# Reading an antibody interface on BolA-like protein 3

The target is BolA-like protein 3 from Heterotrichida. Its binding site combines a helix, several strands and their adjoining loops, offering hydrophobic side chains, scattered charges and exposed backbone.

Target sequence: MALRIFRLVRSFSIELRVIEKIKKNLDDNAKIDVVDLSGGCGAMLQIKVSSDKFKGLTVVQQHRLVNKCIEGEDLHGFRLETSSLS

Starting antibody Fv: VH: QVQLVQSGGEVKKPGASVKVSCKASGYTFTSGSMSWVRQAPGQGLEWMGWIMLRSGKTNYEQKFQGRVTMTTDTSTGTAYMELRSLTSDDTAVYYCARYNPDYNPPNGASGMSVWGQGTTVTVSS VL: DIQLTQSPDSLAVSLGERATINCKSSQSFYNEKAKIDVLAWYQQKPGQPPKLLIYWVDELASGVPDRFSGSGSGTDFTLTISSLQAEDVAVYYCQQFYKGLTTFGGGTKVDIK

Modelled complex:
């Protein structure tokens, strides 16, 4: 029963789903910007994430955390930019 | 090391079908897409379509609509491309290729950074 | 649909000299908000699969020598090899992704003069 409610909430656009997945699985306080690069297809995104959870991590480690949040999405590719909130 | 390993070369007669497999070796790729690209002898690269590895959603190039079927088996990390009603014009090397999400360049995953070794399909009467 | 036209079809360049390869699209696929084009370059040597050289117009893929560079925006893109080496003899392809479709250029063969 609860899973149906979560699925209804997650029926938004790919951009909003990616934002929500990053907030839920990484940092609810993250600053997130998502842009479709594919002319409306939604299969290629630019994803910018600023989060305190990135403190002390290498860029590769930061990108892996974002990758884990979105690995279930139908994406052909994406451009990542990550930074600490400071 | 992440690799894409394709099935062996095949010789077919006109009118037959061919099904090429592409299996991830090493870390499993269960997200993102797989593209299929072919190259006729002495010719350039020709994109055929892509399949989303988890959902199975496909997008085919118009000239292959109705003749191509792309599928995936997420449990084995294997993608398949079947081309039906073969003619001599389908003689080519067939490649699978995808972006590598475990490959973290400074600006993220992009392009077809991982390619299979190619599968030669020869169609002759 | 987008068409990519590469020029020249082939070129011969002396060792250590600059090689310039052009890729022109039939229409722009520039993203104004992200300020980027989804444009990549591949190198293919005889008997081998293509190898990614450059993505996002000008970003070098891992392990690619810095003598390779990409530039351009909108409809006109360039791959430059600043000092051609023997191992750079190959065919080079540009590639774009827009509206769920992928397009390759026709290729440019680079040889040693």
């Amino acid at each position: 029963m609860a899973l149906r409610i979560f699925r209804l909430v997650r029926s938004f656009s790919i951009e909003l789903r990616v934002i929500e997945k990053i907030k839920k699985n990484l940092d609810d306080n993250a600053k997130i910007d998502v842009v479709d690069l594919s002319g409306g297809c939604g299969a290629m995104l630019q994803i910018k994430v600023s989060s305190d959870k990135f403190k002390g991590l290498t860029v590769v480690q930061q990108h892996r955390l974002v990758n884990k949040c979105i690995e279930g999405e139908d994406l052909h590719g994406f451009r990542l930019e990550t930074s600490s909130l400071s | 090391q992440v690799q894409l390993v394709q099935s062996g070369g095949e010789v077919k007669k006109p009118g037959a079908s061919v099904k090429v497999s592409c299996k991830a070796s090493g870390y499993t790729f269960t997200s993102g897409s797989m593209s299929w690209v072919r190259q006729a002898p002495g010719q350039g690269l020709e994109w055929m379509g892509w399949i989303m590895l988890r959902s199975g959603k496909t997008n085919y190039e118009q000239k292959f609509q109705g003749r191509v079927t792309m599928t995936t088996d997420t449990s084995t990390g294997t993608a398949y491309m079947e081309l039906r009603s073969l003619t001599s014009d389908d003689t080519a090397v067939y490649y699978c290729a995808r972006y590598n999400p475990d490959y973290n360049p400074p600006n993220g995953a992009s392009g077809m950074s991982v390619w299979g070794q190619g599968t030669t399909v020869t169609v002759s009467s | 649909d987008i068409q990519l036209t590469q020029s020249p079809d082939s070129l011969a360049v002396s060792l250590g000299e600059r090689a310039t390869i052009n890729c022109k699209s039939s229409q722009s696929f520039y993203n104004e908000k992200a300020k980027i084009d989804v444009l990549a370059w591949y190198q293919q040597k005889p008997g081998q699969p293509p190898k990614l050289l450059i993505y996002w117009v000008d970003e070098l893929a891992s392990g690619v020598p810095d003598r390779f560079s990409g530039s351009g925006s909108g409809t006109d893109f360039t791959l430059t090899i600043s000092s051609l080496q023997a191992e750079d003899v190959a065919v080079y392809y540009c590639q774009q992704f827009y509206k769920g479709l992928t397009t390759f250029g026709g290729g440019t063969k680079v040889d040693i003069k």

Numbering runs sequentially along each chain. Antibody residues carry VH or VL, and unprefixed residues belong to the target. Each round is compared with the current lead, initially the starting Fv. All structures and binding outcomes here are computed, and none has been measured.

## 1. VH M52F + VH A109R

VH M52 rests against D74, L75 and H76, while VH A109 contacts F78 and hydrogen-bonds with it, backbone to backbone. What do larger side chains do here?

Prediction: The pair is expected to help and becomes the current lead. Both positions keep their partners. An aromatic ring may fill the space beside H76 better, but the contacts do not explain the gain.

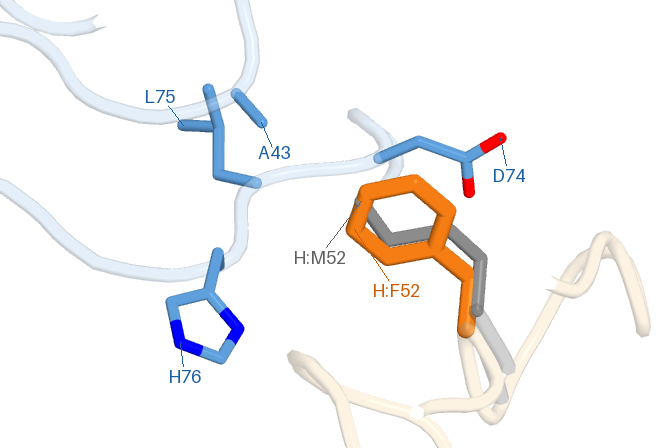
VH M52F near A43, D74, L75 and H76, with the old side chain gray, the new one orange and target residues blue. Only one of the repeated predictions is pictured each time, with dashes for its possible hydrogen bonds; the text counts only contacts that most of the models share.

## 2. VH P105A + VL V57A

VH P105 grazes H63, and VL V57 has no lasting target contact. Can such peripheral residues matter?

Prediction: The calculation favors the change, and both alanines carry forward. Neither adds a contact, but VH R109 now lies against G77 and hydrogen-bonds to the L75 backbone. Removing proline may let CDR-H3 settle differently.

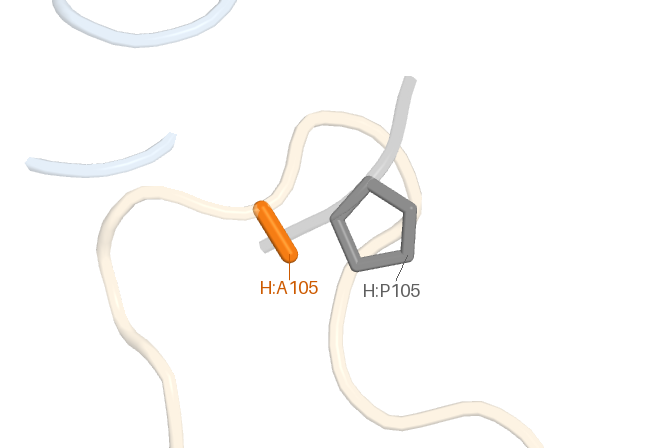
VH P105A, with no target residue near enough to draw.

## 3. VH S55V + VH Y103W + VL Y98D

VH S55 hydrogen-bonds to D74. VH Y103 touches N67 and hydrogen-bonds to E71, and VL Y98 covers S38 and G39. How much do these hydroxyl-bearing residues matter?

Prediction: The set is predicted to be harmless but no improvement, so the lead stands. Valine sits against D74 without the hydrogen bond, while tryptophan and aspartate only skim the target. A new salt bridge from VH R54 to D74 may compensate.

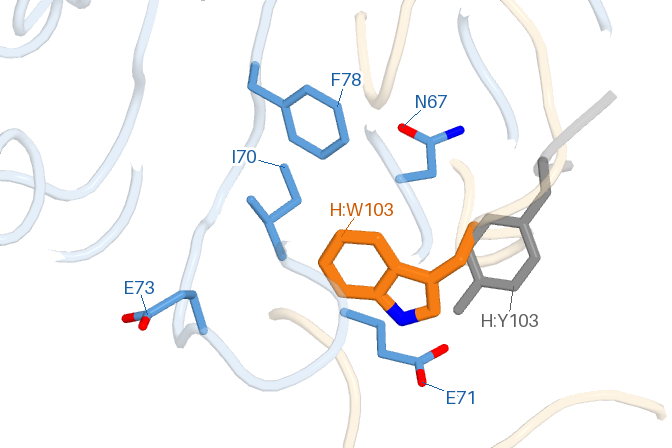
VH Y103W beside N67, I70, E71, E73 and F78.

## 4. VH S33N + VH W50N

Both VH S33 and VH W50 contact H76, the serine also through a hydrogen bond. How does the histidine take to a pair of amides?

Prediction: This pair is predicted to weaken binding and is dropped. VH N33 preserves the hydrogen bond, but VH N50 hardly reaches H76, and VH R109 loses L75 and G77. Removing the broad tryptophan ring probably leaves the histidine less well enclosed.

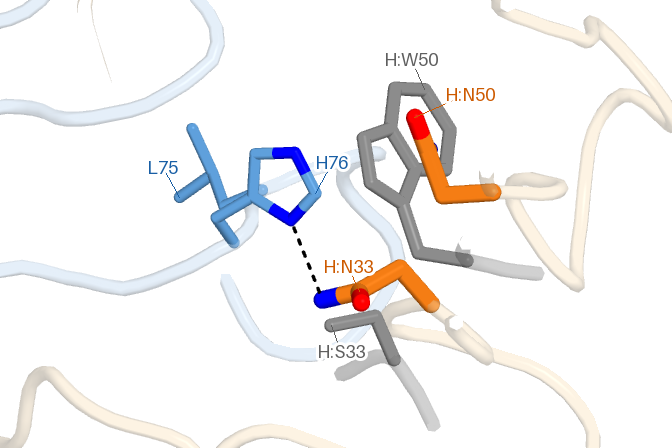
VH S33N + VH W50N near L75 and H76.

## 5. VH P106L + VL Y98W

VH P106 makes a backbone hydrogen bond to H63, and VL Y98 lies over S38 and G39. What does extra hydrophobic bulk bring?

Prediction: Computed binding is essentially unchanged, and the lead stays. Leucine trades the H63 bond for contact with V59. Tryptophan covers the same residues as tyrosine, perhaps because this small-residue loop offers little more to bury.

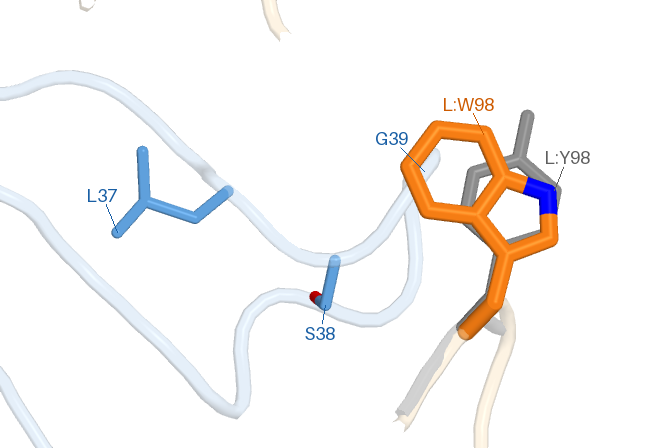
VL Y98W beside L37, S38 and G39.

## 6. VH N104S + VL G100K

VH N104 leans on V60, while VL G100 brushes C41. What follows from shrinking one and lengthening the other?

Prediction: The calculation has no preference, so neither is kept. Serine only grazes V60 and R64. Lysine settles against C41 as VL F97 loses C41 and A43, suggesting that contacts are merely redistributed.

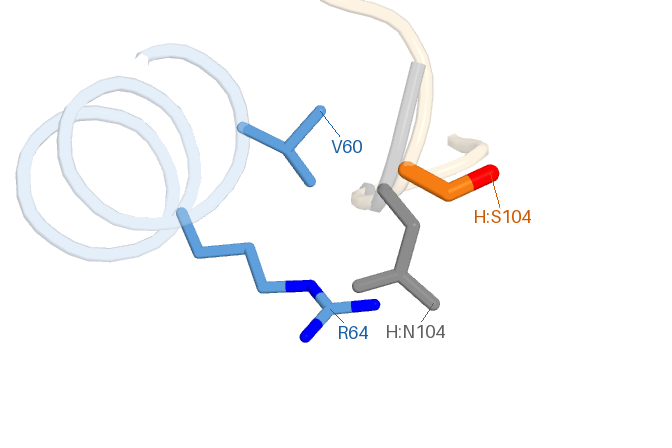
VH N104S near V60 and R64.

## 7. VH G108L + VL N31R

VH G108 lightly touches H63, F78 and L80. VL N31 contacts L37 and hydrogen-bonds to the D36 backbone. How do longer side chains fare?

Prediction: The pair is expected neither to help nor to hurt, leaving the lead in place. Leucine gains N67 and firmer contact with F78, while arginine keeps L37 but gives up the hydrogen bond. These effects may cancel.

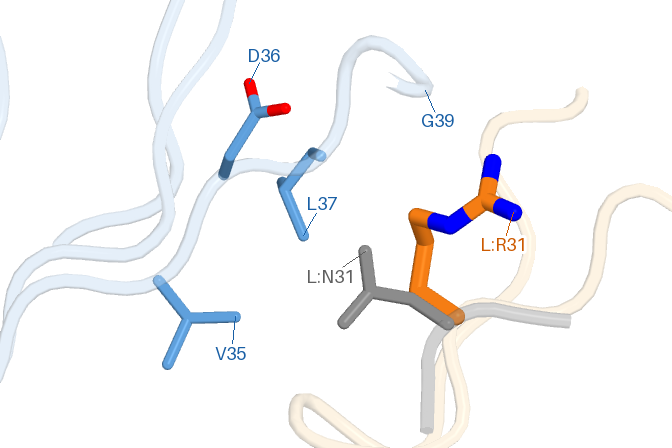
VL N31R beside V35, D36, L37 and G39.

## 8. VL V38I + VL E59D

VL V38 sits against L37 and M44, and VL E59 forms a salt bridge with R79. Does a single carbon at each position make a difference?

Prediction: The pair is disfavored by the calculation and set aside. Isoleucine retains its partners and adds S38, but aspartate loses steady contact with the target. Its charge is the same, yet it is probably too short to reach R79.

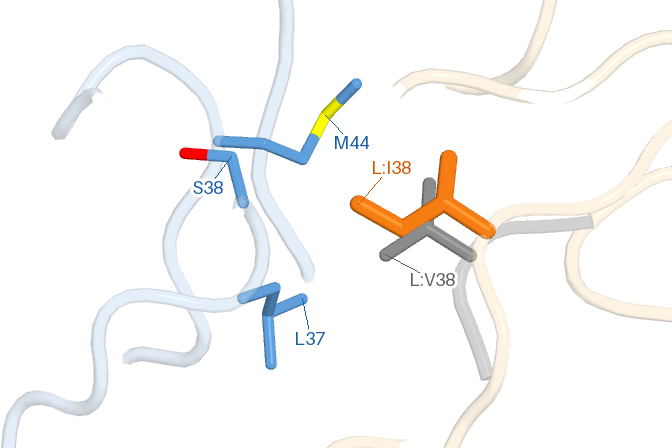
VL V38I near L37, S38 and M44.

## 9. VH S55K + VH Y99D

VH S55 hydrogen-bonds to D74, and VH Y99 lies against M44 and H76. What happens when both become charged?

Prediction: Binding is predicted to weaken, so the lead is retained. Lysine makes a backbone hydrogen bond with D74 but no salt bridge. Aspartate loses M44 and scarcely meets H76, and VH R109 slips from L75 and G77. A short acid likely replaces aromatic packing poorly.

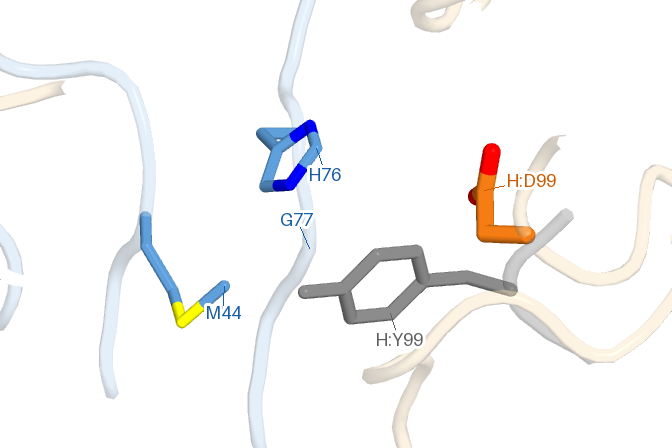
VH Y99D beside M44, H76 and G77.

## 10. VH R109Q + VL E59N

VH R109 contacts G77 and F78 and hydrogen-bonds to the backbones of L75 and F78. VL E59 pairs with R79. Can neutral amides do these jobs?

Prediction: The exchange is expected to hurt and is discarded. Glutamine only brushes G77 and F78, asparagine loses R79, and VL W56 leaves L37 and M44. As in round 8, a lost R79 salt bridge accompanies the decline, though again it is not the only change.

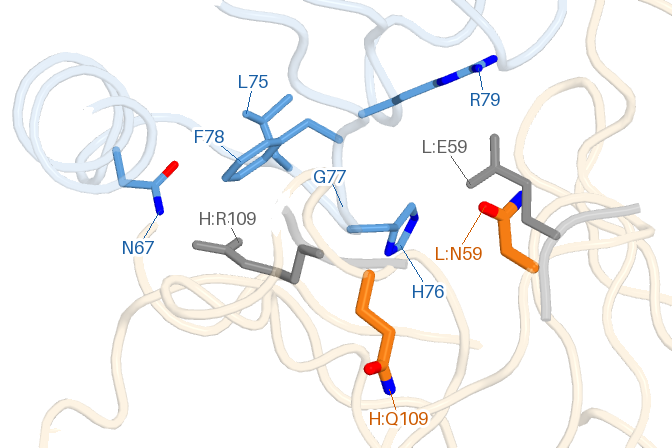
VH R109Q + VL E59N with N67, L75, H76, G77, F78 and R79.

## 11. VH P106M + VL I36Y + VL Y98Q

VH P106 has its backbone bond to H63, VL I36 touches L37 and R79, and VL Y98 covers S38 and G39. Where does this combination lead?

Prediction: It is predicted to be harmful, and the lead holds. Tyrosine hydrogen-bonds to R79 but leaves L37, glutamine bonds to the L37 and G39 backbones, and methionine just grazes N67. Meanwhile VH R109 loses G77 and its bonds to L75 and F78, which may outweigh the new hydrogen bonds.

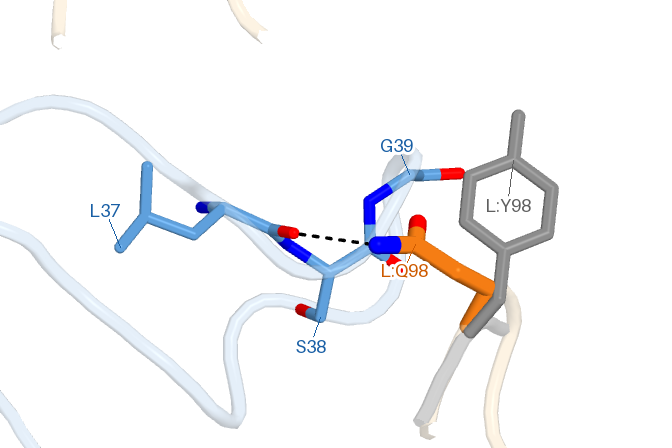
VL Y98Q near L37, S38 and G39.

## 12. VH F52M + VH R109A

VH F52 lies against D74, L75 and H76, and VH R109 runs along L75, G77 and F78. With the round 2 alanines present, how do the original residues compare?

Prediction: The calculation disfavors the reversal, so phenylalanine and arginine stay. Methionine keeps the same partners, but alanine retains only the F78 backbone bond. Arginine's reach probably matters, although neither position is tested alone.

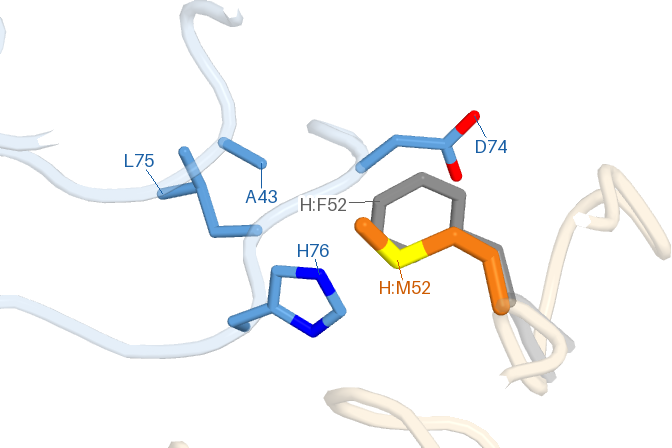
VH F52M beside A43, D74, L75 and H76.

## 13. VH S31R + VH N104D + VH S110G

VH S31 makes glancing contact with E71, VH N104 rests on V60, and VH S110 skims F78. What do two added charges and a glycine do?

Prediction: The trio is predicted to strengthen binding and becomes the current lead. VH R31 forms a salt bridge with E71, and VH D104 with R64, while glycine makes no steady contact. Matching the helix's charges plausibly explains the gain, even though VH R109 loses its L75 bond.

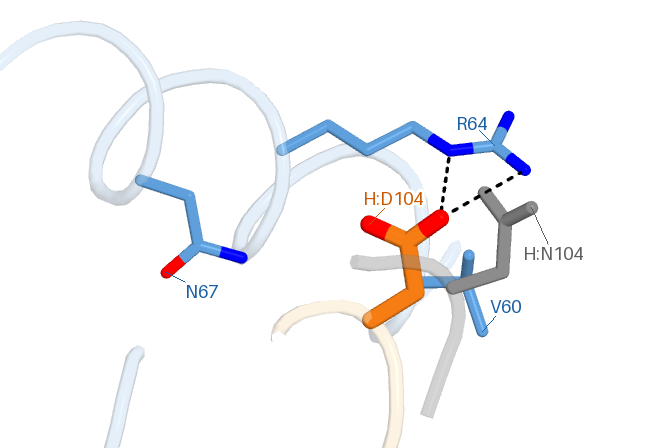
VH N104D near V60, R64 and N67.

## 14. VH Y99F + VL V38E

VH Y99 now contacts M44, H76 and G77, and VL V38 touches L37. What comes of removing a hydroxyl and adding an acid?

Prediction: These mutations are expected to hurt and are not kept. Phenylalanine holds M44 and H76 but loses G77. Glutamate lies against L37 and M44, which VL W56 no longer contacts. A carboxylate probably suits that hydrophobic patch badly.

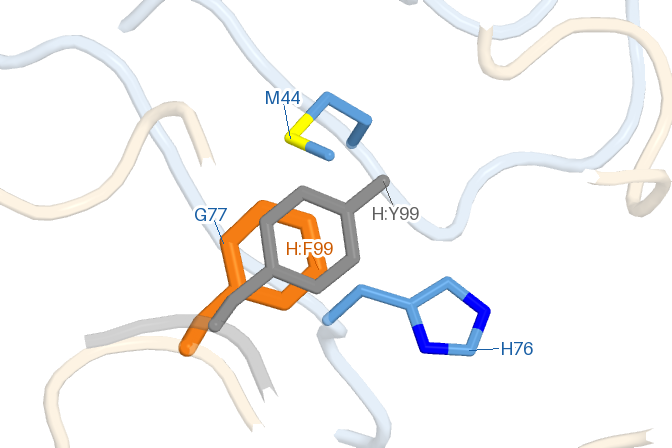
VH Y99F beside M44, H76 and G77.

## 15. VH R109Y + VL K33F + VL F97L

VH R109 contacts G77 and F78, VL K33 touches V35, and VL F97 spans S38, M44 and H76. How does this reshuffling of aromatic rings fare?

Prediction: The set is disfavored by the calculation, and the lead is unchanged. Tyrosine keeps only F78, the new phenylalanine still touches just V35, and leucine loses S38. VH Y99 also leaves G77. Thinner coverage of the site is a plausible cause.

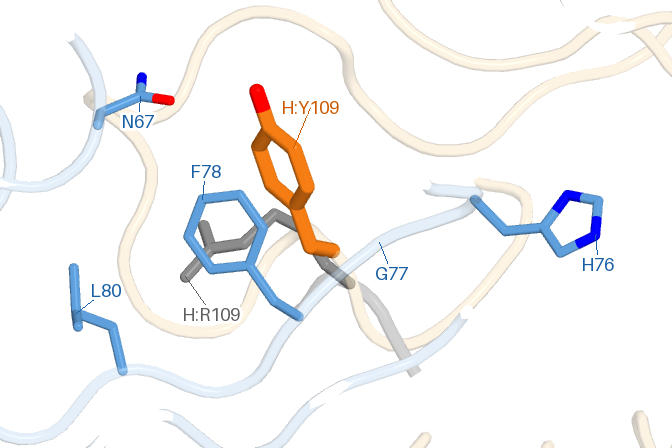
VH R109Y with N67, H76, G77, F78 and L80.

## What this target wants

The best design is the round 13 lead, which also carries the mutations of rounds 1 and 2. Its interface is confidently modelled, and its predicted binding is far better than that of the starting Fv.

Final Fv: VH: QVQLVQSGGEVKKPGASVKVSCKASGYTFTRGSMSWVRQAPGQGLEWMGWIFLRSGKTNYEQKFQGRVTMTTDTSTGTAYMELRSLTSDDTAVYYCARYNPDYDAPNGRGGMSVWGQGTTVTVSS VL: DIQLTQSPDSLAVSLGERATINCKSSQSFYNEKAKIDVLAWYQQKPGQPPKLLIYWADELASGVPDRFSGSGSGTDFTLTISSLQAEDVAVYYCQQFYKGLTTFGGGTKVDIK

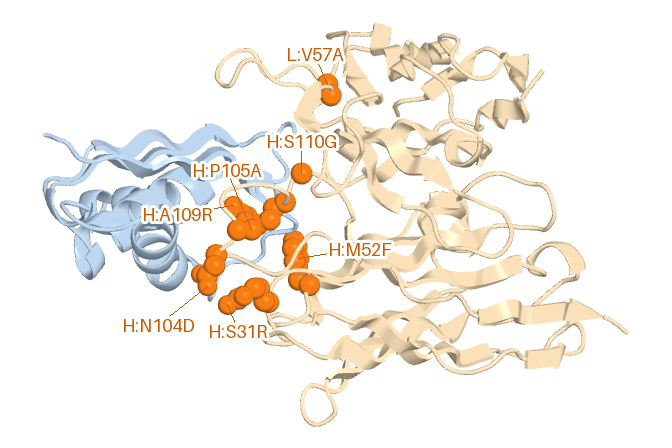
The final complex, with the target pale blue, the antibody pale orange and side chains that differ from the start as orange spheres.

Because mutations come in groups, individual preferences remain inferences. The predictions favor aromatic residues around H76, supplied by VH W50, VH F52, VH Y99 and VL F97, with VH S33 adding a hydrogen bond. They favor a long arginine at VH 109 beside G77 and F78, and nonpolar cover for L37 from VL I36, VL V38 and VL W56, the last also reaching M44.

The calculations also favor complementary charges with enough reach: VH R31 for E71, VH D104 for R64 and VL E59 for R79. VL 98 appears more tolerant, with aspartate or tryptophan present in designs that match the lead of their round.

The changes to avoid, by these predictions, are stripping rings from around H76, placing acids against L37 and M44, shortening VL E59 and replacing VH R109. Extra bulk or extra hydrogen bonds offer no assured gain when existing contacts are lost along the way.